Engineer: The target is a TfoX domain protein from Hyphomicrobiales, possibly just one domain of it. The site spans helices, strands and loops, and the binder is an antibody Fv.

Target: MDEDTIADLFSAFGPVRTRRMFGGRGLYADGLMFAIEVGGTLYLKADADHAALLESRGSVPFSYLAKGAVRTMTGFWSVPEAALDDGDDLAVLARRSLALARAAAAQKPVKKTAARPKKKTPRG

Starting design: VH: QVQLQQSGPRLVRPSQTLSLTCAISGDSVSSSKVSWSWIRQSPSRGLEWLGRTLYRKSWRNYYAVSVKSRITVNPDTSRNQFTLQLNSVTPEDTALYYCARGLLNDGYLLYFDYWGQGTLVTVSS VL: QSALTQPASVSGSPGQSITISCTGTSSGIVYYSRVSWYQQHPDKAPKVLLYDVSKRPSGVSSRFSGSKSGNTASLTISGLQAEDQADYHCSSAAGPYEWVFGGGTKLTVL

The two are predicted to dock like this:
């Protein structure tokens, strides 16, 4: 799937940047990965509640074969087929996925750095 | 009532293109409530979904990975039919070919509810 | 080889219940919440019995029921009748837009 096709699909959602990753590419908005593309198929980042909604619309989780076994990534679910031709529908789903990506980024631990000495505050 | 009527040649030589037609009555090939598939059946592989065409705001075709490089499924709205074209056939493509309607719920496939009568295609020199 | 495995044959007597299994293999991706079952009499096209594991389309007898556990889906036929003698095929999603079938099971009613 080329970048012009991705931009058209997400036109109601907003600007999307892509970056290569193993087996496909990540889709980014506001510097956060909200979706992936593998083999021409789009998958949206999802928590349990978003996944349940997507599943009710025919979505399946991203799965692949590794080392003779099927591996399933329950955090990424295919775009429902109905949303591929409805930019407003896709935008609603993608905004939910972006919000999840934003929440996950806010929860990541901050690496500890050397403590800065506290400046003594004069009493006034 | 929905009926699917198949036609096409029953003998195809290796390396040639297999072409089949499925004529639809009682429904429209462009209905957004359904999809239109080709499925084949052989003793060695059983039932095998090959691909489908679907109209929602545009035509979307999806093909099984095993045949993706050789298959085309084409709708024809003026004749209310859809076709299978399978290129570069070998004797392993010998099978009973069915067309089938897939019933959708808001774009996702539930099951195949109407099938054509089947066309036995032999690929042999 | 299919990503779904079925027994080649099963048999039962009239009035009994029988179960046909459909088990995923390591050879392909299968989504077990999306399993459907088809009945096929000789020289006829398949006819759907169940979809989404256990749901029956309108007009399908309640003698046909379905379940799943782990990587196995099951079709149960209760109150077996002579006209149930047929081939039975399971099917499931192999991707968001791709489908696979099991190899089929011949049911003989003795």
């Amino acid at each position: 799937m080329d970048e012009d096709t991705i931009a058209d699909l997400f036109s109601a959602f907003g600007p999307v940047r892509t970056r290569r990753m193993f087996g496909g590419r990540g889709l980014y908005a506001d510097g956060l990965m909200f979706a992936i593309e593998v083999g021409g198929t789009l998958y949206l980042k999802a928590d349990a509640d978003h996944a349940a909604l997507l599943e009710s619309r025919g979505s399946v989780p991203f799965s692949y074969l590794a080392k003779g076994a099927v591996r399933t990534m329950t955090g990424f679910w295919s775009v429902p087929e109905a949303a591929l031709d409805d930019g407003d529908d896709l935008a609603v789903l993608a905004r939910r996925s972006l919000a999840l990506a934003r929440a996950a980024a806010a929860q990541k631990p901050v690496k500890k750095t050397a403590a800065r000495p506290k400046k003594k505050t004069p009493r006034g | 009532q929905v009926q699917l009527q198949q036609s096409g040649p029953r003998l195809v030589r290796p390396s040639q293109t297999l072409s089949l037609t499925c004529a639809i009555s009682g429904d429209s090939v462009s209905s957004s409530k359904v999809s239109w598939s080709w499925i084949r059946q052989s003793p060695s592989r059983g039932l095998e979904w090959l691909g489908r065409t679907l109209y929602r705001k545009s035509w979307r075709n999806y093909y099984a990975v095993s045949v993706k490089s050789r298959i085309t499924v084409n709708p024809d709205t003026s004749r209310n039919q859809f076709t299978l074209q399978l290129n570069s056939v070998t004797p392993e493509d010998t099978a009973l070919y069915y067309c089938a309607r897939g019933l959708l719920n808001d774009g996702y496939l539930l099951y195949f509810d109407y099938w054509g009568q089947g066309t036995l295609v032999t690929v042999s020199s | 080889q299919s990503a779904l495995t079925q027994p080649a044959s099963v048999s039962g007597s009239p009035g009994q219940s029988i179960t046909i299994s459909c088990t995923g293999t390591s050879s392909g991706i299968v989504y077990y919440s999306r399993v459907s079952w088809y009945q096929q009499h000789p020289d006829k096209a398949p006819k759907v019995l169940l979809y989404d594991v256990s749901k029956r389309p309108s007009g399908v007898s309640s003698r046909f029921s379905g379940s799943k556990s782990g990587n196995t889906a099951s079709l149960t036929i209760s109150g077996l009748q002579a006209e149930d003698q047929a081939d039975y095929h399971c099917s499931s999603a192999a991707g968001p837009y791709e489908w696979v079938f099991g190899g089929g099971t011949k049911l003989t009613v003795l």

Where do they meet?

Analyst: The heavy chain faces target Arg57, Glu81 and Asp85, while the light chain covers the surface around target Val60. All structures here are modelled, and every effect on binding is computed from them rather than measured. Numbering is sequential along each chain.

Engineer: What comes of heavy-chain p.Arg56Asn/p.Ser58Arg with light-chain p.Tyr31Phe/p.Ala93Arg?

Analyst: Heavy-chain Arg56 rests on target Ala82, and heavy-chain Ser58 grazes target Asp85. Light-chain Tyr31 covers target Val60 and Pro61, bonding to the latter's backbone, while light-chain Ala93 has no steady partner. The variant is a better predicted binder and becomes the incumbent. Heavy-chain Arg58 pairs with target Asp85, light-chain Arg93 hydrogen-bonds to the target Gly58 backbone, and light-chain Phe31 loses its hydrogen bond but reaches target Ser63. The arginines plausibly help, though no mutation is isolated.

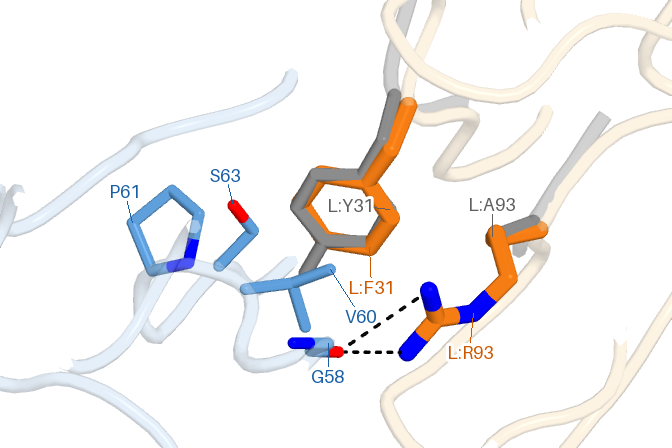
Light-chain p.Tyr31Phe/p.Ala93Arg near target Gly58, Val60 and Pro61, with old side chains gray, new ones orange and target residues blue. Dashes in these pictures mark polar contacts in a single prediction; a bond that most other predictions lack is treated as absent in the text.

Engineer: And heavy-chain p.Leu109Asp with light-chain p.Ile29Val/p.Phe31Tyr/p.Arg93Pro?

Analyst: The leucine has no steady contact. The isoleucine meets target Ser63, Tyr64, Leu65 and Val70, and the other two hold the contacts just described. This variant is far less likely to bind, by the model. It cannot be placed reliably, so contacts offer no explanation.

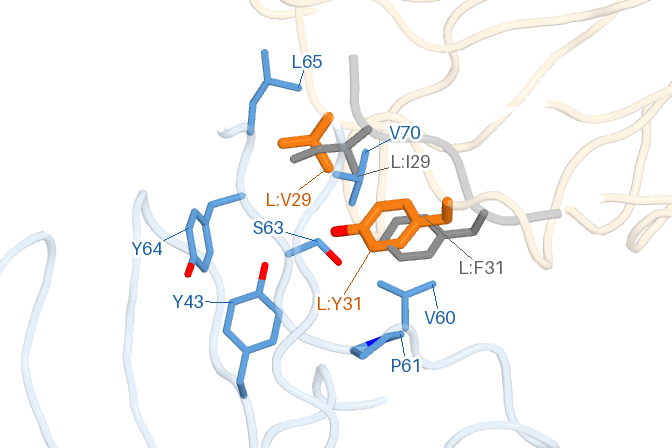
Light-chain p.Ile29Val/p.Phe31Tyr with target Val60, Pro61, Tyr64 and Val70.

Engineer: What about heavy-chain p.Leu54His?

Analyst: The leucine only brushes target Glu81. The mutation is predicted to strengthen binding and is carried forward. Histidine touches that glutamate just as lightly, while a hydrogen bond to the target Leu84 backbone passes from heavy-chain Arg58 to heavy-chain Arg60. A polar residue may suit these acidic surroundings, but the contacts leave the cause unclear.

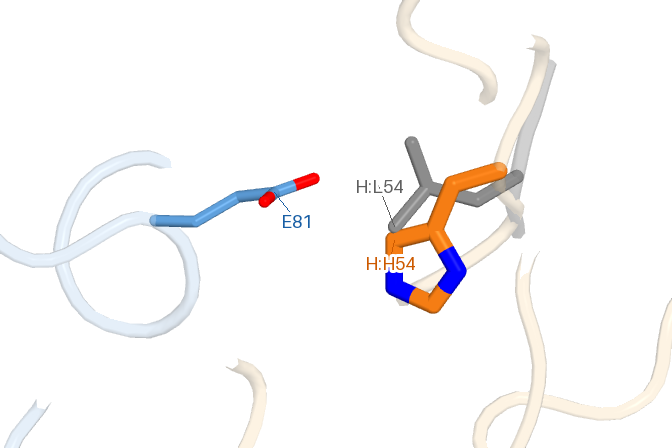
Heavy-chain p.Leu54His beside target Glu81.

Engineer: And light-chain p.Pro96Ser?

Analyst: The proline nestles against target Thr41, Tyr43, Val60 and Ser78. Replacing it is predicted to destabilize the complex greatly. The binder sits differently, with serine bonding to the backbone of target Gly40 and Leu42. Proline's rigid, nonpolar ring probably helps seat this loop.

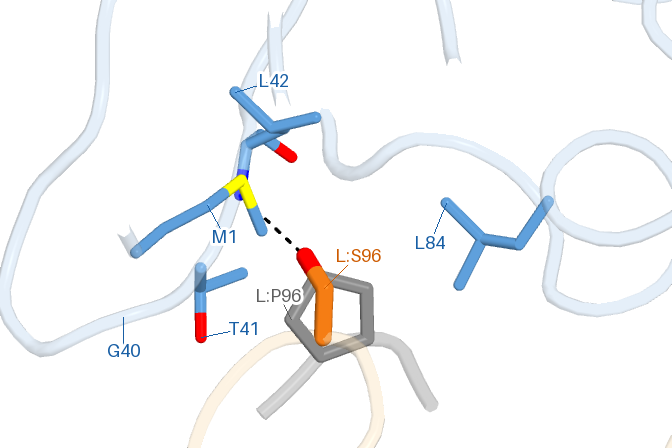
Light-chain p.Pro96Ser near target Gly40, Leu42 and Leu84, with the old binder laid onto the new pose.

Engineer: How does light-chain p.Arg93Pro fare alone?

Analyst: The arginine bonds to the target Gly58 backbone. The variant is a poorer predicted binder. Proline finds no steady partner, and light-chain contacts with target Ser63 and Tyr43 lapse. Its inability to donate a hydrogen bond is a likely reason.

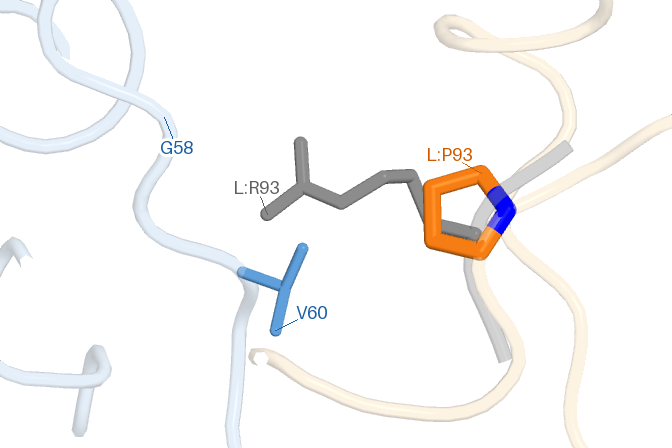
Light-chain p.Arg93Pro with target Gly58 and Val60.

Engineer: What does heavy-chain p.Gly107Ser do?

Analyst: The glycine scarcely reaches target Glu81. This mutation is predicted to stabilize the complex and joins the incumbent. Serine lies against target Arg57, and heavy-chain Lys57 gains a hydrogen bond to the target Asp85 backbone. A small side chain may add contact while steadying the loop.

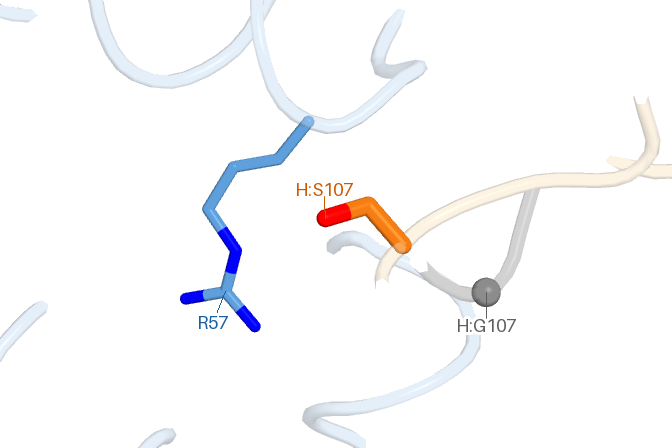
Heavy-chain p.Gly107Ser beside target Arg57.

Engineer: And light-chain p.Ile29Trp?

Analyst: The isoleucine fits against target Ser63, Tyr64 and Val70. Tryptophan is predicted to weaken binding. It leaves that patch and only skims target Val60 and Pro61, while light-chain Phe31 loses some packing. The ring is probably too bulky.

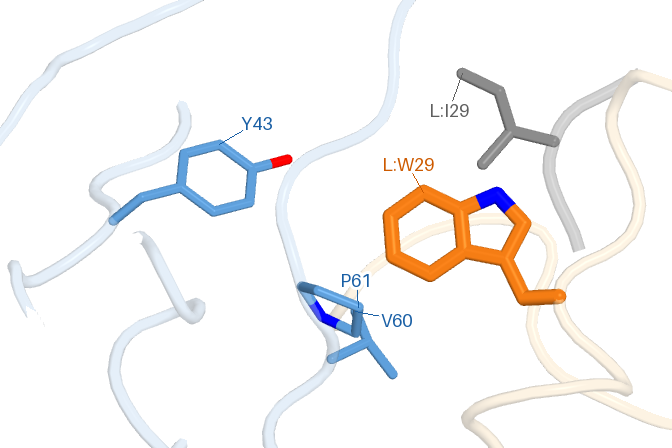
Light-chain p.Ile29Trp near target Tyr43, Val60 and Pro61, with the old binder laid onto the new pose.

Engineer: What about light-chain p.Phe31Tyr by itself?

Analyst: The phenylalanine covers target Val60, Pro61 and Ser63. Predicted binding is about the same, so the incumbent stays. Tyrosine keeps the packing and adds hydrogen bonds to target Ser63 and the Pro61 backbone. These may merely repay the cost of taking its hydroxyl out of water.

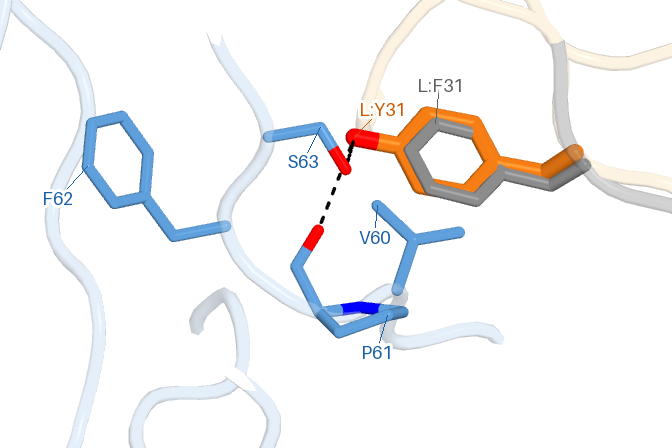
Light-chain p.Phe31Tyr with target Val60, Pro61 and Ser63.

Engineer: And heavy-chain p.Arg60Gly with light-chain p.Ser27Tyr/p.Ile29Ser/p.Phe31Val?

Analyst: The arginine pairs with target Asp85 and bonds to the target Leu84 backbone. The serine grazes target Leu65, and the isoleucine and phenylalanine cover the patch around target Ser63. The result is a far poorer predicted binder, with no dependable placement. Losing a salt bridge and nonpolar packing together could explain it, but the effects cannot be separated.

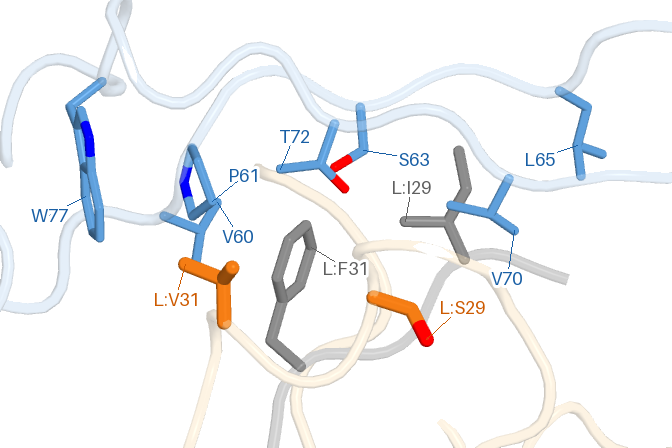
Light-chain p.Ile29Ser/p.Phe31Val near target Val60, Ser63 and Val70, with the variant laid onto the earlier pose.

Engineer: What of heavy-chain p.Arg58Gln/p.Tyr108Trp with light-chain p.Ser27Asp/p.Pro96Gln?

Analyst: The arginine pairs with target Asp85, and the tyrosine lies on target Arg57 and Gly58. The serine grazes target Leu65, and the proline meets target Tyr43, Val60 and Ser78. The set is predicted to weaken binding sharply. The binder shifts, and heavy-chain positions 58 and 60 lose their salt bridges to target Asp85. Light-chain Gln96 bonds to target Gly40 and Leu42 as serine did, suggesting that proline's loss contributes.

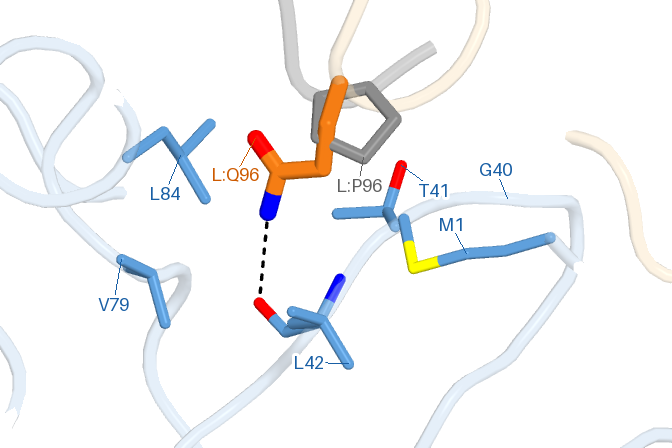
Light-chain p.Pro96Gln near target Gly40, Thr41 and Leu42, with the old binder laid onto the new pose.

Engineer: And light-chain p.Phe31Ile?

Analyst: The ring spans target Val60, Pro61 and Ser63. By the model, the variant is much less likely to bind. Isoleucine holds no steady contact, and light-chain Ser33 loses its hydrogen bond to target Glu55. Since tyrosine is tolerated, the position seems to need an aromatic face, beyond simple hydrophobicity.

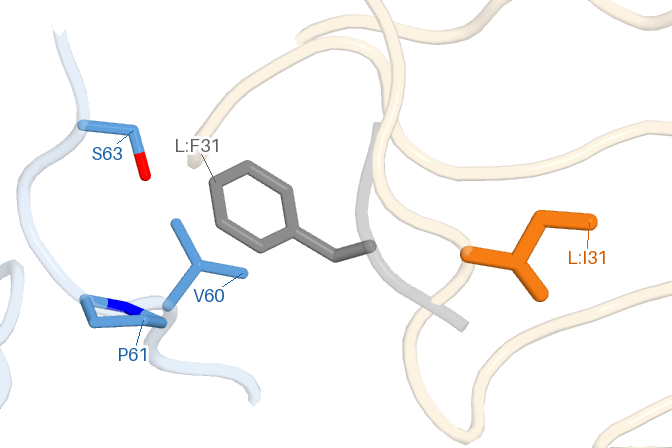
Light-chain p.Phe31Ile with target Val60, Pro61 and Ser63.

Engineer: How about light-chain p.Ile29Val alone?

Analyst: The isoleucine contacts target Ser63, Tyr64 and Val70. The variant is a comparable predicted binder, and the incumbent stands. Valine reaches the same residues, so a compact, branched side chain appears sufficient.

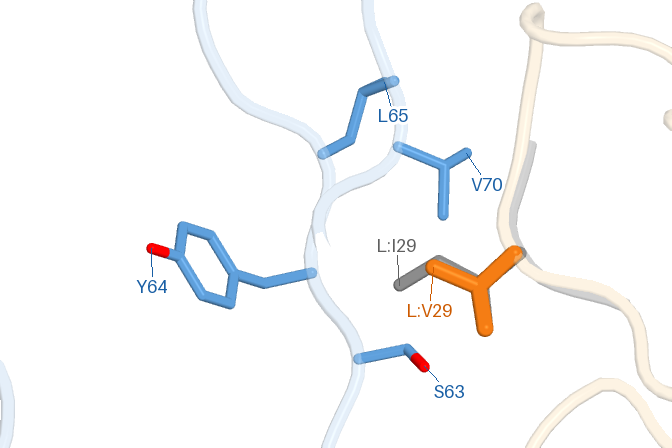
Light-chain p.Ile29Val with target Ser63, Tyr64 and Val70.

Engineer: And heavy-chain p.Asn56His/p.Tyr108Arg with light-chain p.Ser26Asp/p.Arg34Lys?

Analyst: The asparagine rests on target Asp85, and the tyrosine on target Arg57 and Gly58. The serine skims target Leu65 and its surroundings, and the arginine forms a salt bridge and backbone hydrogen bond with target Glu55. Together the mutations are predicted to destabilize the complex severely. In a different pose, heavy-chain Arg108 meets target Glu81 and light-chain Lys34 has no steady partner. Either lost anchor might matter.

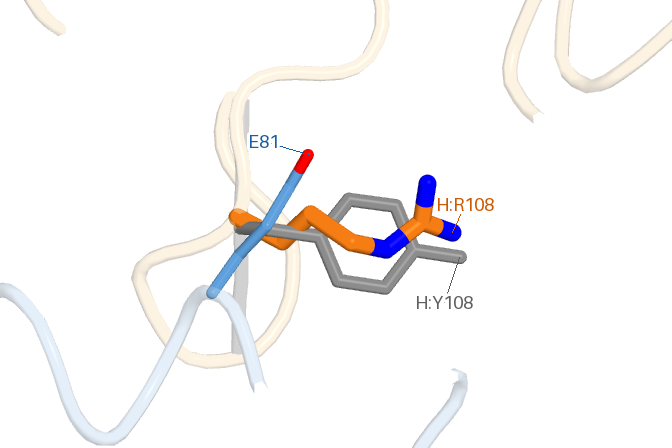
Heavy-chain p.Tyr108Arg near target Glu81, with the old binder laid onto the new pose.

Engineer: What happens with heavy-chain p.Asp106Leu?

Analyst: The aspartate only brushes target Ala82 in the incumbent. Leucine makes a much poorer predicted binder. It has no lasting contact, the pose shifts, and heavy-chain Ser107 leaves target Arg57. The aspartate's own contacts don't explain this, though it may support the loop's shape or charge balance.

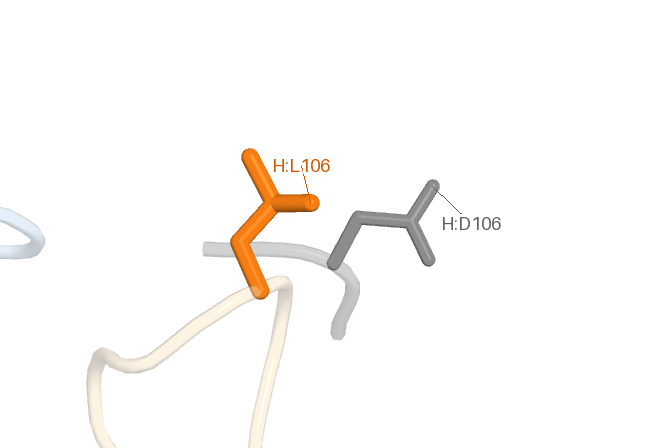
Heavy-chain p.Asp106Leu, with the old binder laid onto the new pose.

Engineer: And light-chain p.Tyr97Ile?

Analyst: The tyrosine bonds to the target Val79 backbone and lies against target Glu81 and Leu84. The variant is far less likely to bind, by the model, and no reliable pose emerges. Isoleucine lacks both ring and hydroxyl, so it presumably cannot bridge those residues.

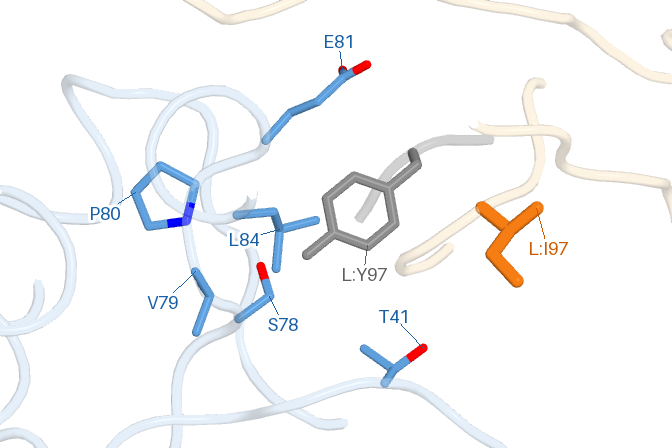
Light-chain p.Tyr97Ile near target Val79, Glu81 and Leu84, with the variant laid onto the earlier pose.

Engineer: What about heavy-chain p.Lys57Asn?

Analyst: The lysine leans on target Asp85 and bonds to its backbone. The mutation is predicted to weaken binding greatly. Asparagine makes no steady contact, and the shifted binder loses hydrogen bonds to target Glu55. Lysine's reach and positive charge probably suit the acidic surface it faces.

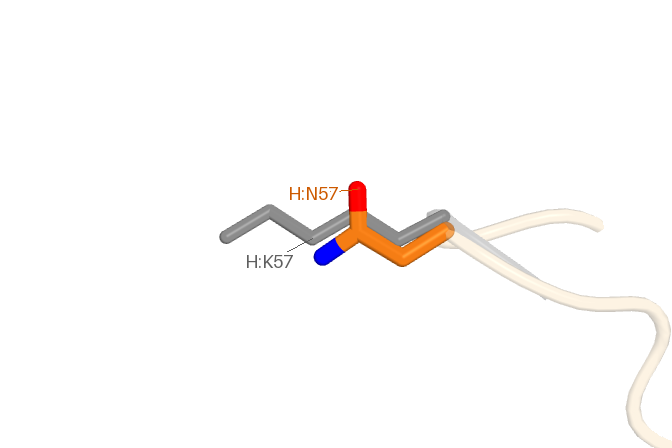
Heavy-chain p.Lys57Asn, with the old binder laid onto the new pose.

Engineer: And heavy-chain p.His54Leu/p.Asn56Arg with light-chain p.Phe31Tyr/p.Arg93Pro?

Analyst: The histidine grazes target Glu81, and the asparagine touches target Asp85. The phenylalanine covers target Val60, Pro61 and Ser63, and the arginine bonds to target Gly58. This is a far poorer predicted binder. Heavy-chain Arg56 returns to target Ala82, light-chain Pro93 has no steady partner, and the salt bridge to target Glu55 and hydrogen bond to target Val79 disappear. The single mutations suggest that heavy-chain Leu54 and light-chain Pro93 both contribute.

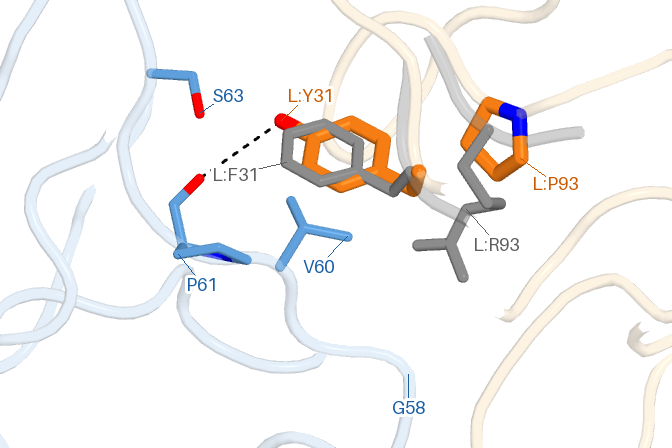
Light-chain p.Phe31Tyr/p.Arg93Pro with target Gly58, Val60, Pro61 and Ser63.

Engineer: Which design is best overall?

Analyst: The incumbent, carrying heavy-chain p.Leu54His/p.Arg56Asn/p.Ser58Arg/p.Gly107Ser and light-chain p.Tyr31Phe/p.Ala93Arg. It is a far better predicted binder than the start.

Final design: VH: QVQLQQSGPRLVRPSQTLSLTCAISGDSVSSSKVSWSWIRQSPSRGLEWLGRTHYNKRWRNYYAVSVKSRITVNPDTSRNQFTLQLNSVTPEDTALYYCARGLLNDSYLLYFDYWGQGTLVTVSS VL: QSALTQPASVSGSPGQSITISCTGTSSGIVFYSRVSWYQQHPDKAPKVLLYDVSKRPSGVSSRFSGSKSGNTASLTISGLQAEDQADYHCSSRAGPYEWVFGGGTKLTVL

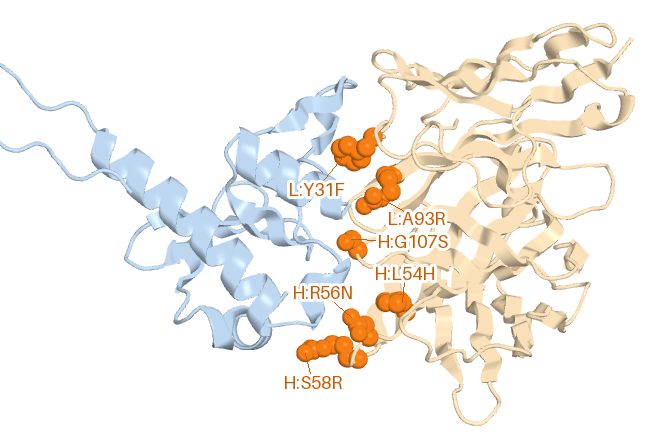
The final complex, with the target pale blue, the binder pale orange and side chains that differ from the start as orange spheres.

Engineer: So what does this target want from a binder?

Analyst: The predictions favor positive side chains facing its acids: heavy-chain Arg52 at target Glu81, heavy-chain Lys57, Arg58 and Arg60 around target Asp85, and light-chain Arg34 at target Glu55. Of these, only the lysine is varied alone. They also favor heavy-chain His54, Asp106 and Ser107.

On the light chain, they favor isoleucine or valine at 29, phenylalanine or tyrosine at 31, arginine at 93, proline at 96 and tyrosine at 97, combining close packing with hydrogen bonds to the target's backbone. They argue against a bulky ring at light-chain 29, proline at 93, and giving up the rings at 31, 96 or 97. Nor is a residue with little contact necessarily free to change, as heavy-chain Asp106 suggests.